# Editing a nanobody against a bacterial DUF6922 protein

The starting design was a nanobody (VHH) modelled with all three CDR loops against a bacterial DUF6922 domain-containing protein.

Target sequence: MEFNKNLFWDVQVETLDLEKHARFIIERVVSRGNRQDWQLLKRVYGKERIRDEAVRIRSLDKKTVSFLSVYLGLEKAEFRCCS

Starting nanobody: QVQLQESGGGLVAAGGSLRLSCAASGNISLNNALGWYRQAPGKERELVASIFGAGYTKYADSVKGRFTISRDNAKNTVYLAMASLKPEDTAVYYCAARTRIRFFTPPTTPGEADYWGQGTQVTVSS

Backbone model:
């Protein structure tokens, strides 16, 4: 299972650093990824890391925030995009 | 640059247990897929178990349910817990690391490894 390559059309995948670019990768997957991409994201980062990065993302659409709010057990106001 | 050092090998009776450790020089991170491989006399090196990310693991069918791979990034260490050992598990066991992100999956072949340890002998007596 790999991330859909179309998620990263604007970068060279070989240059992605899972630690350094975690927020970028997480944002891209939660905003544009399919179900398999989401399952992979959970395996790569785990719930705690996804929470820590997701609350710091500057811009997320309403549907994505609602999804993450339910998944993470957080109020929408806890997300930087929404406070 | 990653240097890997295995420990915990030895002689054990069939049905016994061993725990292998692999200490890394430098930080083990999510970018480092880690694995254990083994090579028996006259055979090619083969995957035993690998781990990518927080918990994305792969096991050879021959060891599923008996072996467990784990990692502790704080200690720069990867482990292989081996239980219900069989004479067929006799081999030199190698720790390996893949340092570049080319796949978002656990390694399945030796060719994916960028760094290797020196190997530790495991011998299971009948």

Numbering is sequential along each chain, with no antibody scheme. In CDR1, Ser29, Leu30 and Asn31 lay along the target's Asp17 to Glu19 loop. In CDR2, Phe52, Ala54, Gly55 and Tyr56 met the target helix that carries Leu40, Arg43, Val44 and Tyr45. CDR3 placed Phe103, Phe104 and Thr105 against the target's N-terminus, with Phe104 also reaching target Val13 and Leu18.

All structures and binding changes here came from a prediction model's assessment of each interface, and none was measured. Each candidate was compared with its parent, the best design up to that point.

## Leucine in place of Arg100

The first candidate put leucine in place of Arg100, a CDR3 residue with no consistent contact with the target. Computed binding went down, and the edit was dropped. The variant could not be placed reliably, so contacts did not explain the loss. The arginine may have supported the shape of its own loop.

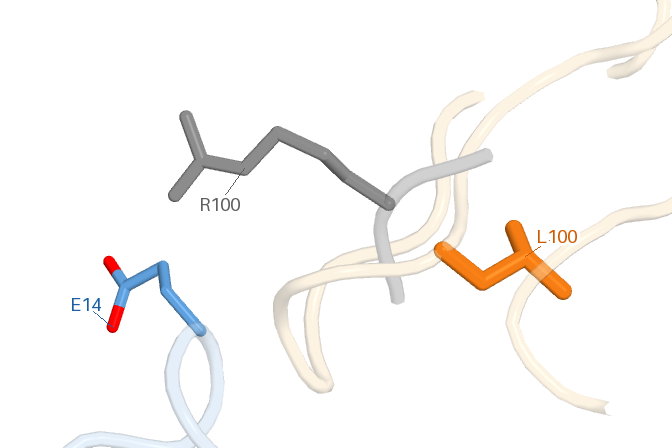
Leucine in place of Arg100, overlaid on the parent's pose near target Glu14, with the old side chain gray, the new one orange and the target's residues blue. Only one of the repeated predictions is pictured each time, with dashes for its possible hydrogen bonds; the discussion ignores those that don't recur across predictions.

## Arginine in place of Ile101

Ile101 in CDR3 only grazed target Val13, Glu14, Leu16, Asp17 and Leu18. With arginine in its place, predicted affinity increased, and this candidate became the parent. Arg101 rested against Asp17 and formed a salt bridge with it. A long, positive side chain probably suited this acidic stretch better than a shorter hydrocarbon did.

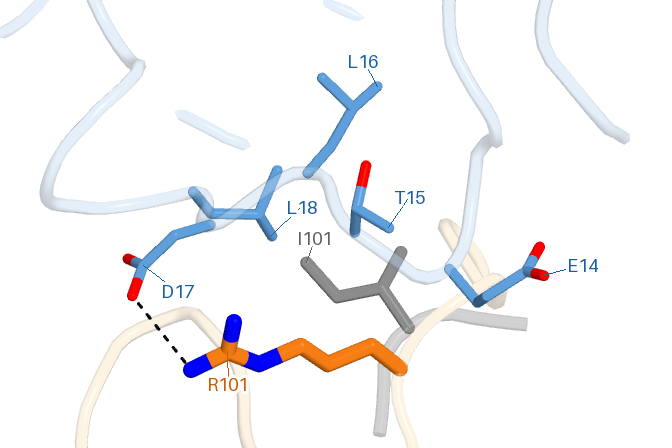
Arginine in place of Ile101, beside target residues Glu14 through Leu18.

## Asparagine in place of Ser29

Next came asparagine in place of Ser29, which leaned on target Glu19. Computed binding was essentially unchanged, so serine stayed. Asn29 made the same contact, suggesting that the amide added little to what a small polar residue already offered.

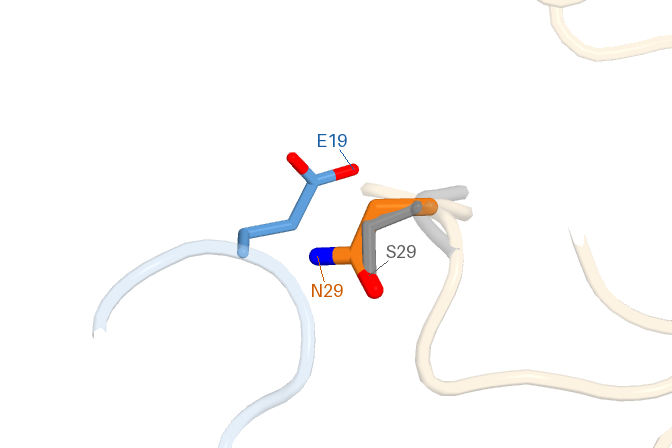
Asparagine in place of Ser29, next to target Glu19.

## Tyrosine in place of Leu30

Leu30 nestled against target Leu18, Glu19 and Tyr45, and its backbone hydrogen-bonded to Glu19. Tyrosine in its place was expected to reduce affinity greatly and was discarded. No dependable pose emerged. The rigid ring may have been too large for the space that leucine filled.

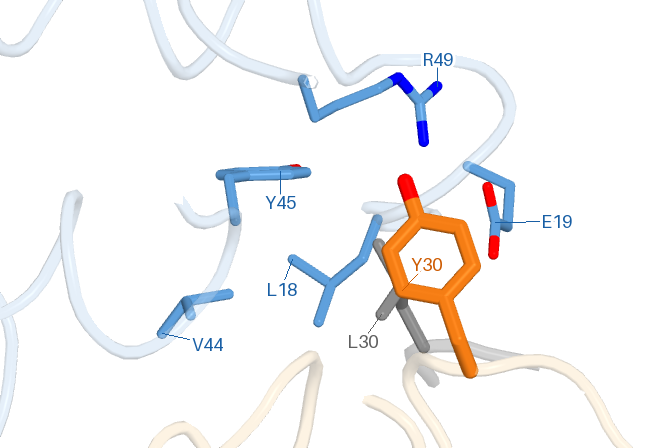
Tyrosine in place of Leu30, overlaid on the parent's pose among target Leu18, Glu19, Val44 and Tyr45.

## Tyrosine in place of Phe103

This candidate had tyrosine in place of Phe103, which had started against target Glu2 but held no stable contact in the current parent. Predicted affinity stayed about level, and the parent was retained. Tyr103 found no lasting partner either, so the added hydroxyl apparently went unused.

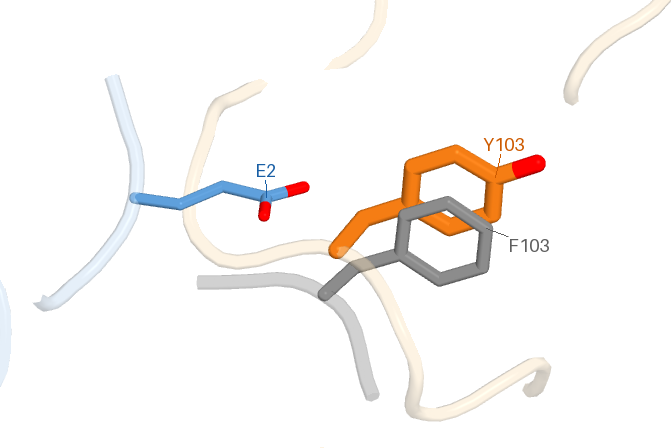
Tyrosine in place of Phe103, shown with target Glu2.

## Valine in place of Ala54

In CDR2, Ala54 touched target Tyr45 and shared a backbone-to-backbone hydrogen bond with Val44. Computed binding went up with valine in its place, and the edit was carried forward. Val54 kept both contacts and also bonded to the backbone of Arg43. Nearby, the binder's Tyr56 traded a hydrogen bond to target Arg43 for one to the backbone of Met1. Valine favors an extended backbone, which may have settled CDR2 against the end of the helix.

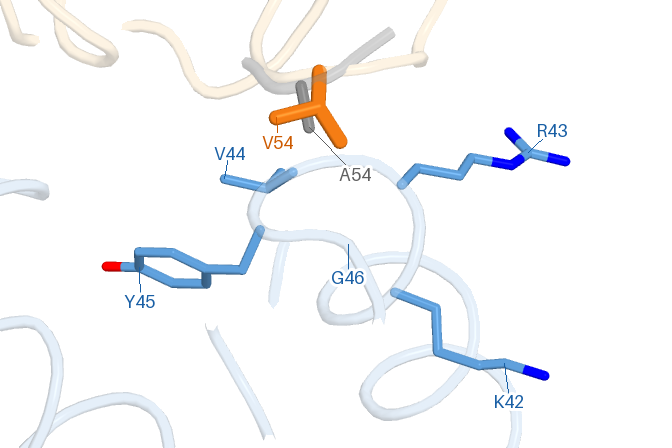
Valine in place of Ala54, alongside target residues Lys42 through Gly46.

## Leucine in place of Tyr56

Tyr56 now lay across target Leu40 and Arg43 while bonding to the Met1 backbone. With leucine in its place, predicted affinity decreased, so tyrosine remained. Leu56 still touched Leu40 and Arg43 but had no hydroxyl for Met1, a likely part of the cost. The binder's Phe52 also lost target Val44, and new contacts from Val54 to target Arg43 and from Arg101 to target Leu16 evidently did not compensate.

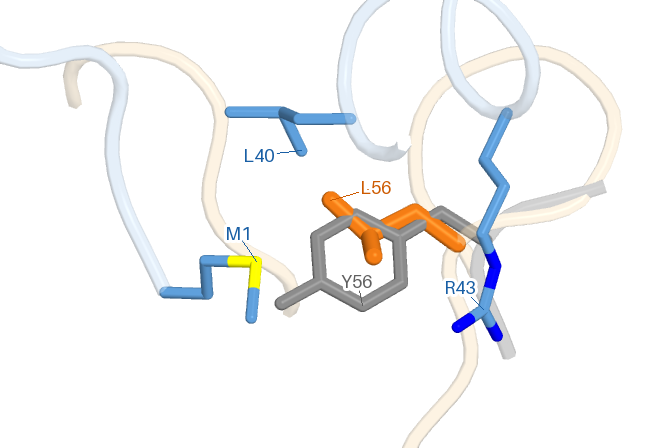
Leucine in place of Tyr56, with target Met1, Leu40 and Arg43.

## Phenylalanine in place of Asn31

Asn31 sat against target Asp17 and Leu18, hydrogen-bonding to the former and to the backbone of the latter. Phenylalanine in its place sent computed binding sharply down and was rejected. The pose was uncertain, but a bulky ring with no polar groups presumably could neither fit nor replace those bonds.

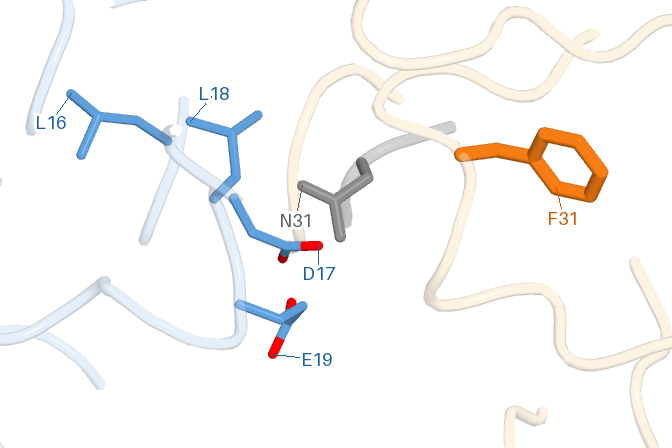
Phenylalanine in place of Asn31, by target residues Leu16 through Glu19.

## Arginine in place of Asn31

Another candidate put arginine in place of Asn31, the partner of target Asp17 and Leu18. Predicted affinity decreased steeply, and asparagine stayed. The model found no convincing arrangement for the complex. Although a positive charge can pair with aspartate, arginine was probably too long to work at such close range.

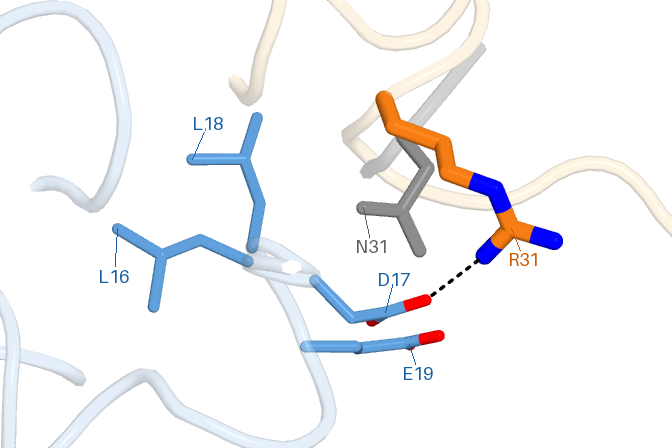
Arginine in place of Asn31, with target Leu16, Asp17, Leu18 and Glu19.

## Serine in place of Asn31

Serine in place of Asn31 shortened the side chain facing target Asp17 and Leu18. This edit was expected to reduce affinity substantially and was not kept. Ser31 still touched Leu18, but the hydrogen bonds to both residues were gone. Polarity alone seemed insufficient without the reach and geometry of asparagine's amide.

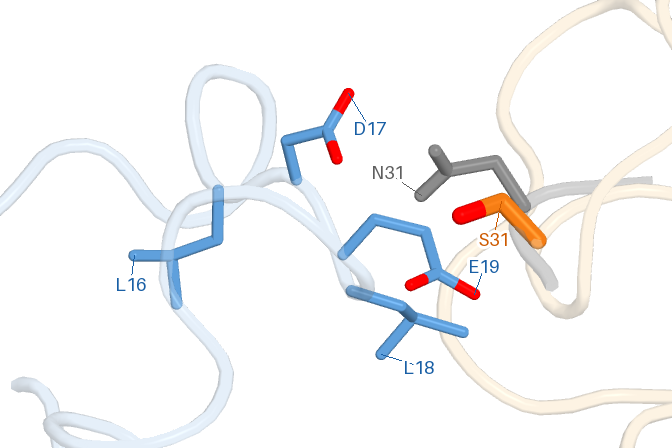
Serine in place of Asn31, along the target loop from Leu16 to Glu19.

## Histidine in place of Phe52

Phe52 in CDR2 spanned target Leu18 and Val44. With histidine in its place, computed binding went far down, leaving the parent as it was. No trustworthy pose was obtained. A smaller, more polar ring was probably a poor match for those two hydrocarbon side chains.

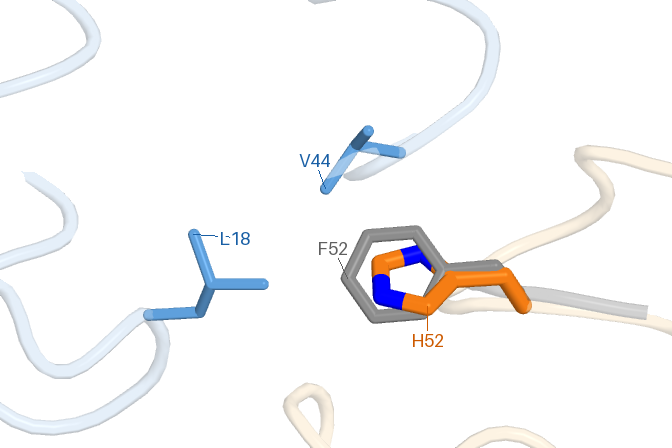
Histidine in place of Phe52, overlaid on the parent's pose with target Leu18 and Val44.

## Glutamate in place of Leu30

This candidate carried glutamate in place of Leu30, which contacted target Leu18, Glu19 and Tyr45. A large decrease in predicted affinity ruled it out. Its placement was unresolved, but the edit would likely have pushed a negative charge against nonpolar surface, close to the like charge of Glu19.

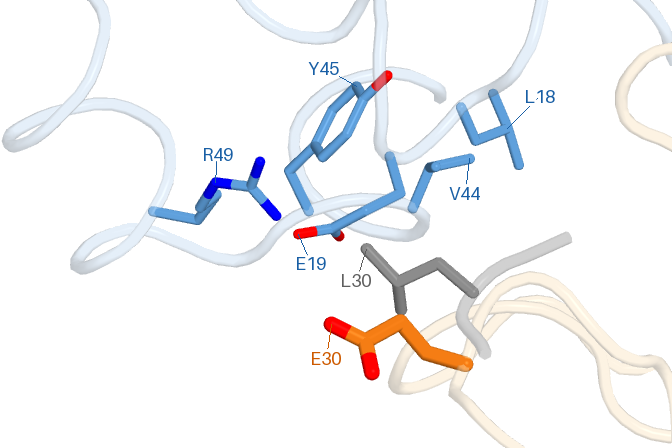
Glutamate in place of Leu30, among target Leu18, Glu19, Val44, Tyr45 and Arg49.

## Serine in place of Phe103

In this parent, Phe103 just brushed target Glu2. Serine in its place was expected to enhance affinity, and the candidate became the new parent. Ser103 hydrogen-bonded to Glu2. Meanwhile, the binder's Arg101 gave up its salt bridge with target Asp17, bonded to the backbones of Val13 and Leu16, and settled against Leu18. The gain may have come from the serine's own bond, from CDR3 reseating without the large ring, or from both.

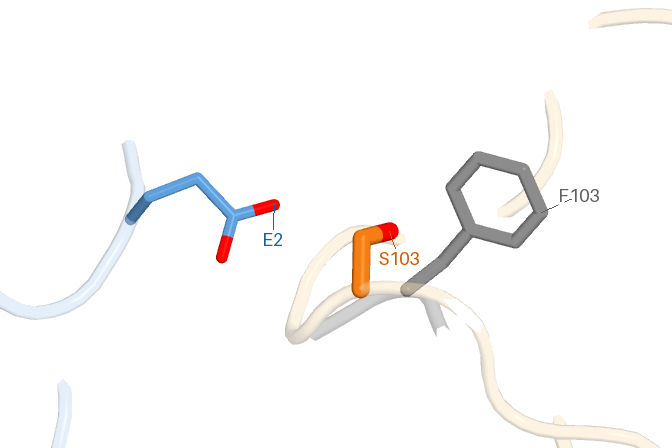
Serine in place of Phe103, near target Glu2.

## Leucine in place of Phe52

Leucine in place of Phe52 offered target Leu18 and Val44 an aliphatic neighbor where they had touched a ring. Computed binding went down markedly, and phenylalanine was retained. The variant had no well-defined pose. Taken with histidine, this suggested that the site needed a side chain both broad and nonpolar.

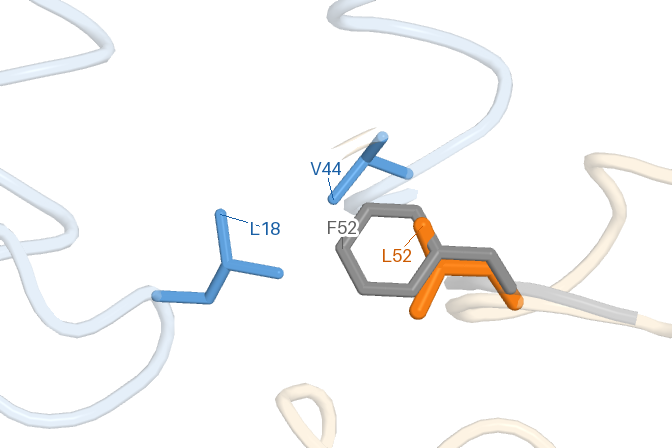
Leucine in place of Phe52, beside target Leu18 and Val44.

## Serine in place of Tyr56

Tyr56 by now rested on target Met1, Leu40 and Arg43, still bonded to the Met1 backbone. Predicted affinity decreased heavily with serine in its place, and the edit was set aside. Ser56 lost Met1 and only skimmed the other two. Leucine had preserved the helix contacts at a smaller cost, so bulk probably mattered along with the hydrogen bond.

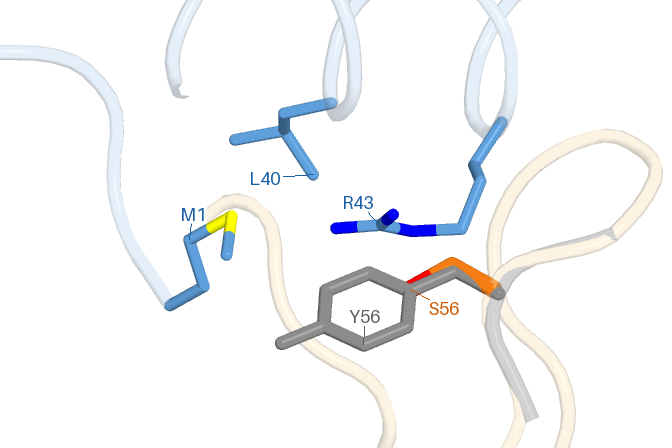
Serine in place of Tyr56, shown with target Met1, Leu40 and Arg43.

## Arginine in place of Asn31, on the Ser103 parent

Arginine in place of Asn31 came up again, with the asparagine still bonded to target Asp17 and Leu18. Computed binding again went far down, and the parent stood. Once more the complex could not be modelled with confidence. The change in CDR3 had apparently made no room for a long side chain here.

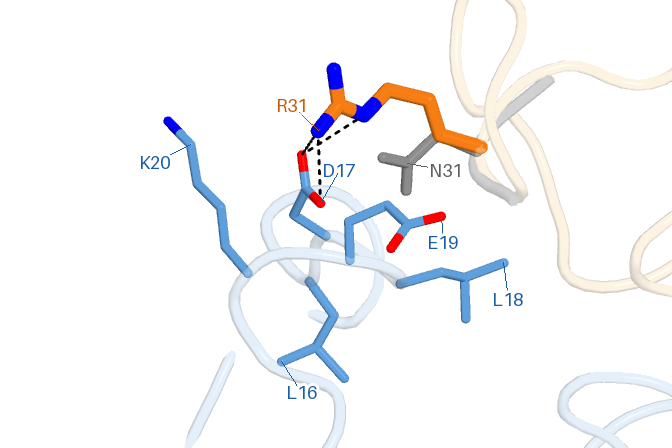
Arginine in place of Asn31, by target residues Leu16 through Lys20.

## Leucine in place of Ser29

Ser29 still lay against target Glu19 when leucine was tried in its place. The edit was expected to reduce affinity severely and was dropped. Leu29 scarcely reached Glu19. Since the similarly sized asparagine had been tolerated, the likelier problem was a nonpolar group beside a charged residue, although this one contact hardly explained so large a loss.

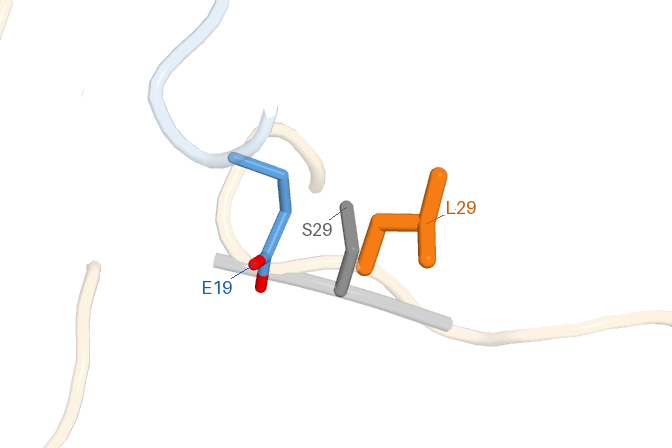
Leucine in place of Ser29, next to target Glu19.

## Serine in place of Gly55

Gly55 in CDR2 made a backbone-to-backbone hydrogen bond with target Arg43. With serine in its place, predicted affinity increased, and this candidate took over as parent. Ser55 made the same bond, so the contacts did not account for the gain. Serine is less flexible than glycine and may have steadied the loop.

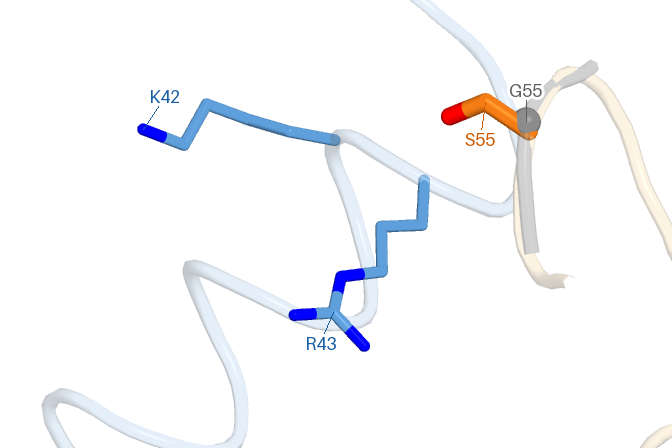
Serine in place of Gly55, alongside target Lys42 and Arg43.

## Asparagine in place of Ser29, on the Ser55 parent

Asparagine in place of Ser29, the neighbor of target Glu19, was repeated on the updated parent. Computed binding hardly moved, and serine was kept. Asn29 preserved the Glu19 contact. The binder's Tyr56 and Arg101 lost their packing against target Met1 and Val13, respectively, at no evident cost.

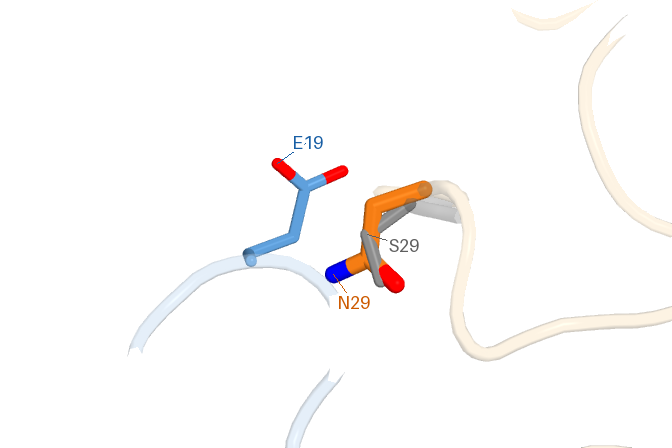
Asparagine in place of Ser29, shown with target Glu19.

## The resulting design

The best design combined arginine in place of Ile101, valine in place of Ala54, serine in place of Phe103 and serine in place of Gly55. Its predicted affinity was far above that of the start, and its interface was modelled with confidence.

Final nanobody: QVQLQESGGGLVAAGGSLRLSCAASGNISLNNALGWYRQAPGKERELVASIFGVSYTKYADSVKGRFTISRDNAKNTVYLAMASLKPEDTAVYYCAARTRRRSFTPPTTPGEADYWGQGTQVTVSS

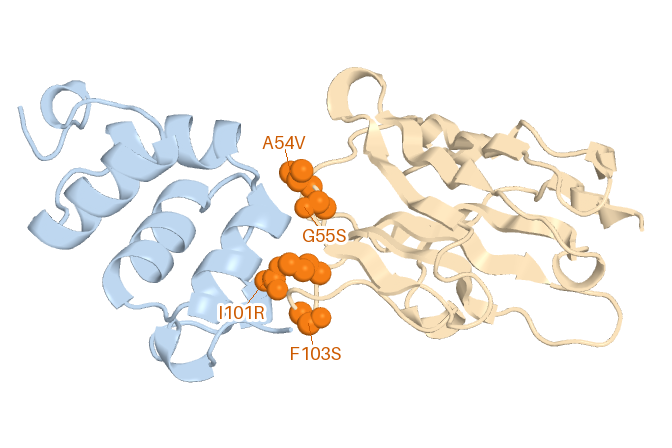
The whole final complex, with the target pale blue, the binder pale orange and the side chains that differ from the start as orange spheres.

## What this target wants from a binder

The predictions favored a binder that surrounded target Leu18, as Leu30, Asn31, Phe52, Arg101 and Phe104 did. Position 30 suited a medium-sized aliphatic side chain, position 31 a short amide able to bond to target Asp17 and the Leu18 backbone, and position 52 a broad nonpolar ring. Phe104 was never edited, so its importance rested on contacts alone.

Along the target helix, they favored backbone hydrogen bonds to Arg43 and Val44, with valine at binder position 54 and serine at 55. Tyrosine did best at 56, where it covered target Leu40 and Arg43 and still reached Met1.

In CDR3, they favored a long hydrogen-bond donor at 101 and a small polar residue at 103. Neither Arg101's salt bridge nor Ser103's bond to target Glu2 persisted in the final model, where Arg101 held the backbones of target Val13 and Leu16, and Phe104 and Thr105 met Glu2. The contact that first accompanied a gain was therefore not necessarily its lasting cause.

The predictions argued against tyrosine or negative charge at 30, larger or smaller substitutes for Asn31, smaller side chains at 52 and 56, and leucine at 29, where serine and asparagine both served. They also disfavored leucine in place of Arg100, a reminder that a residue can matter without steadily touching the target.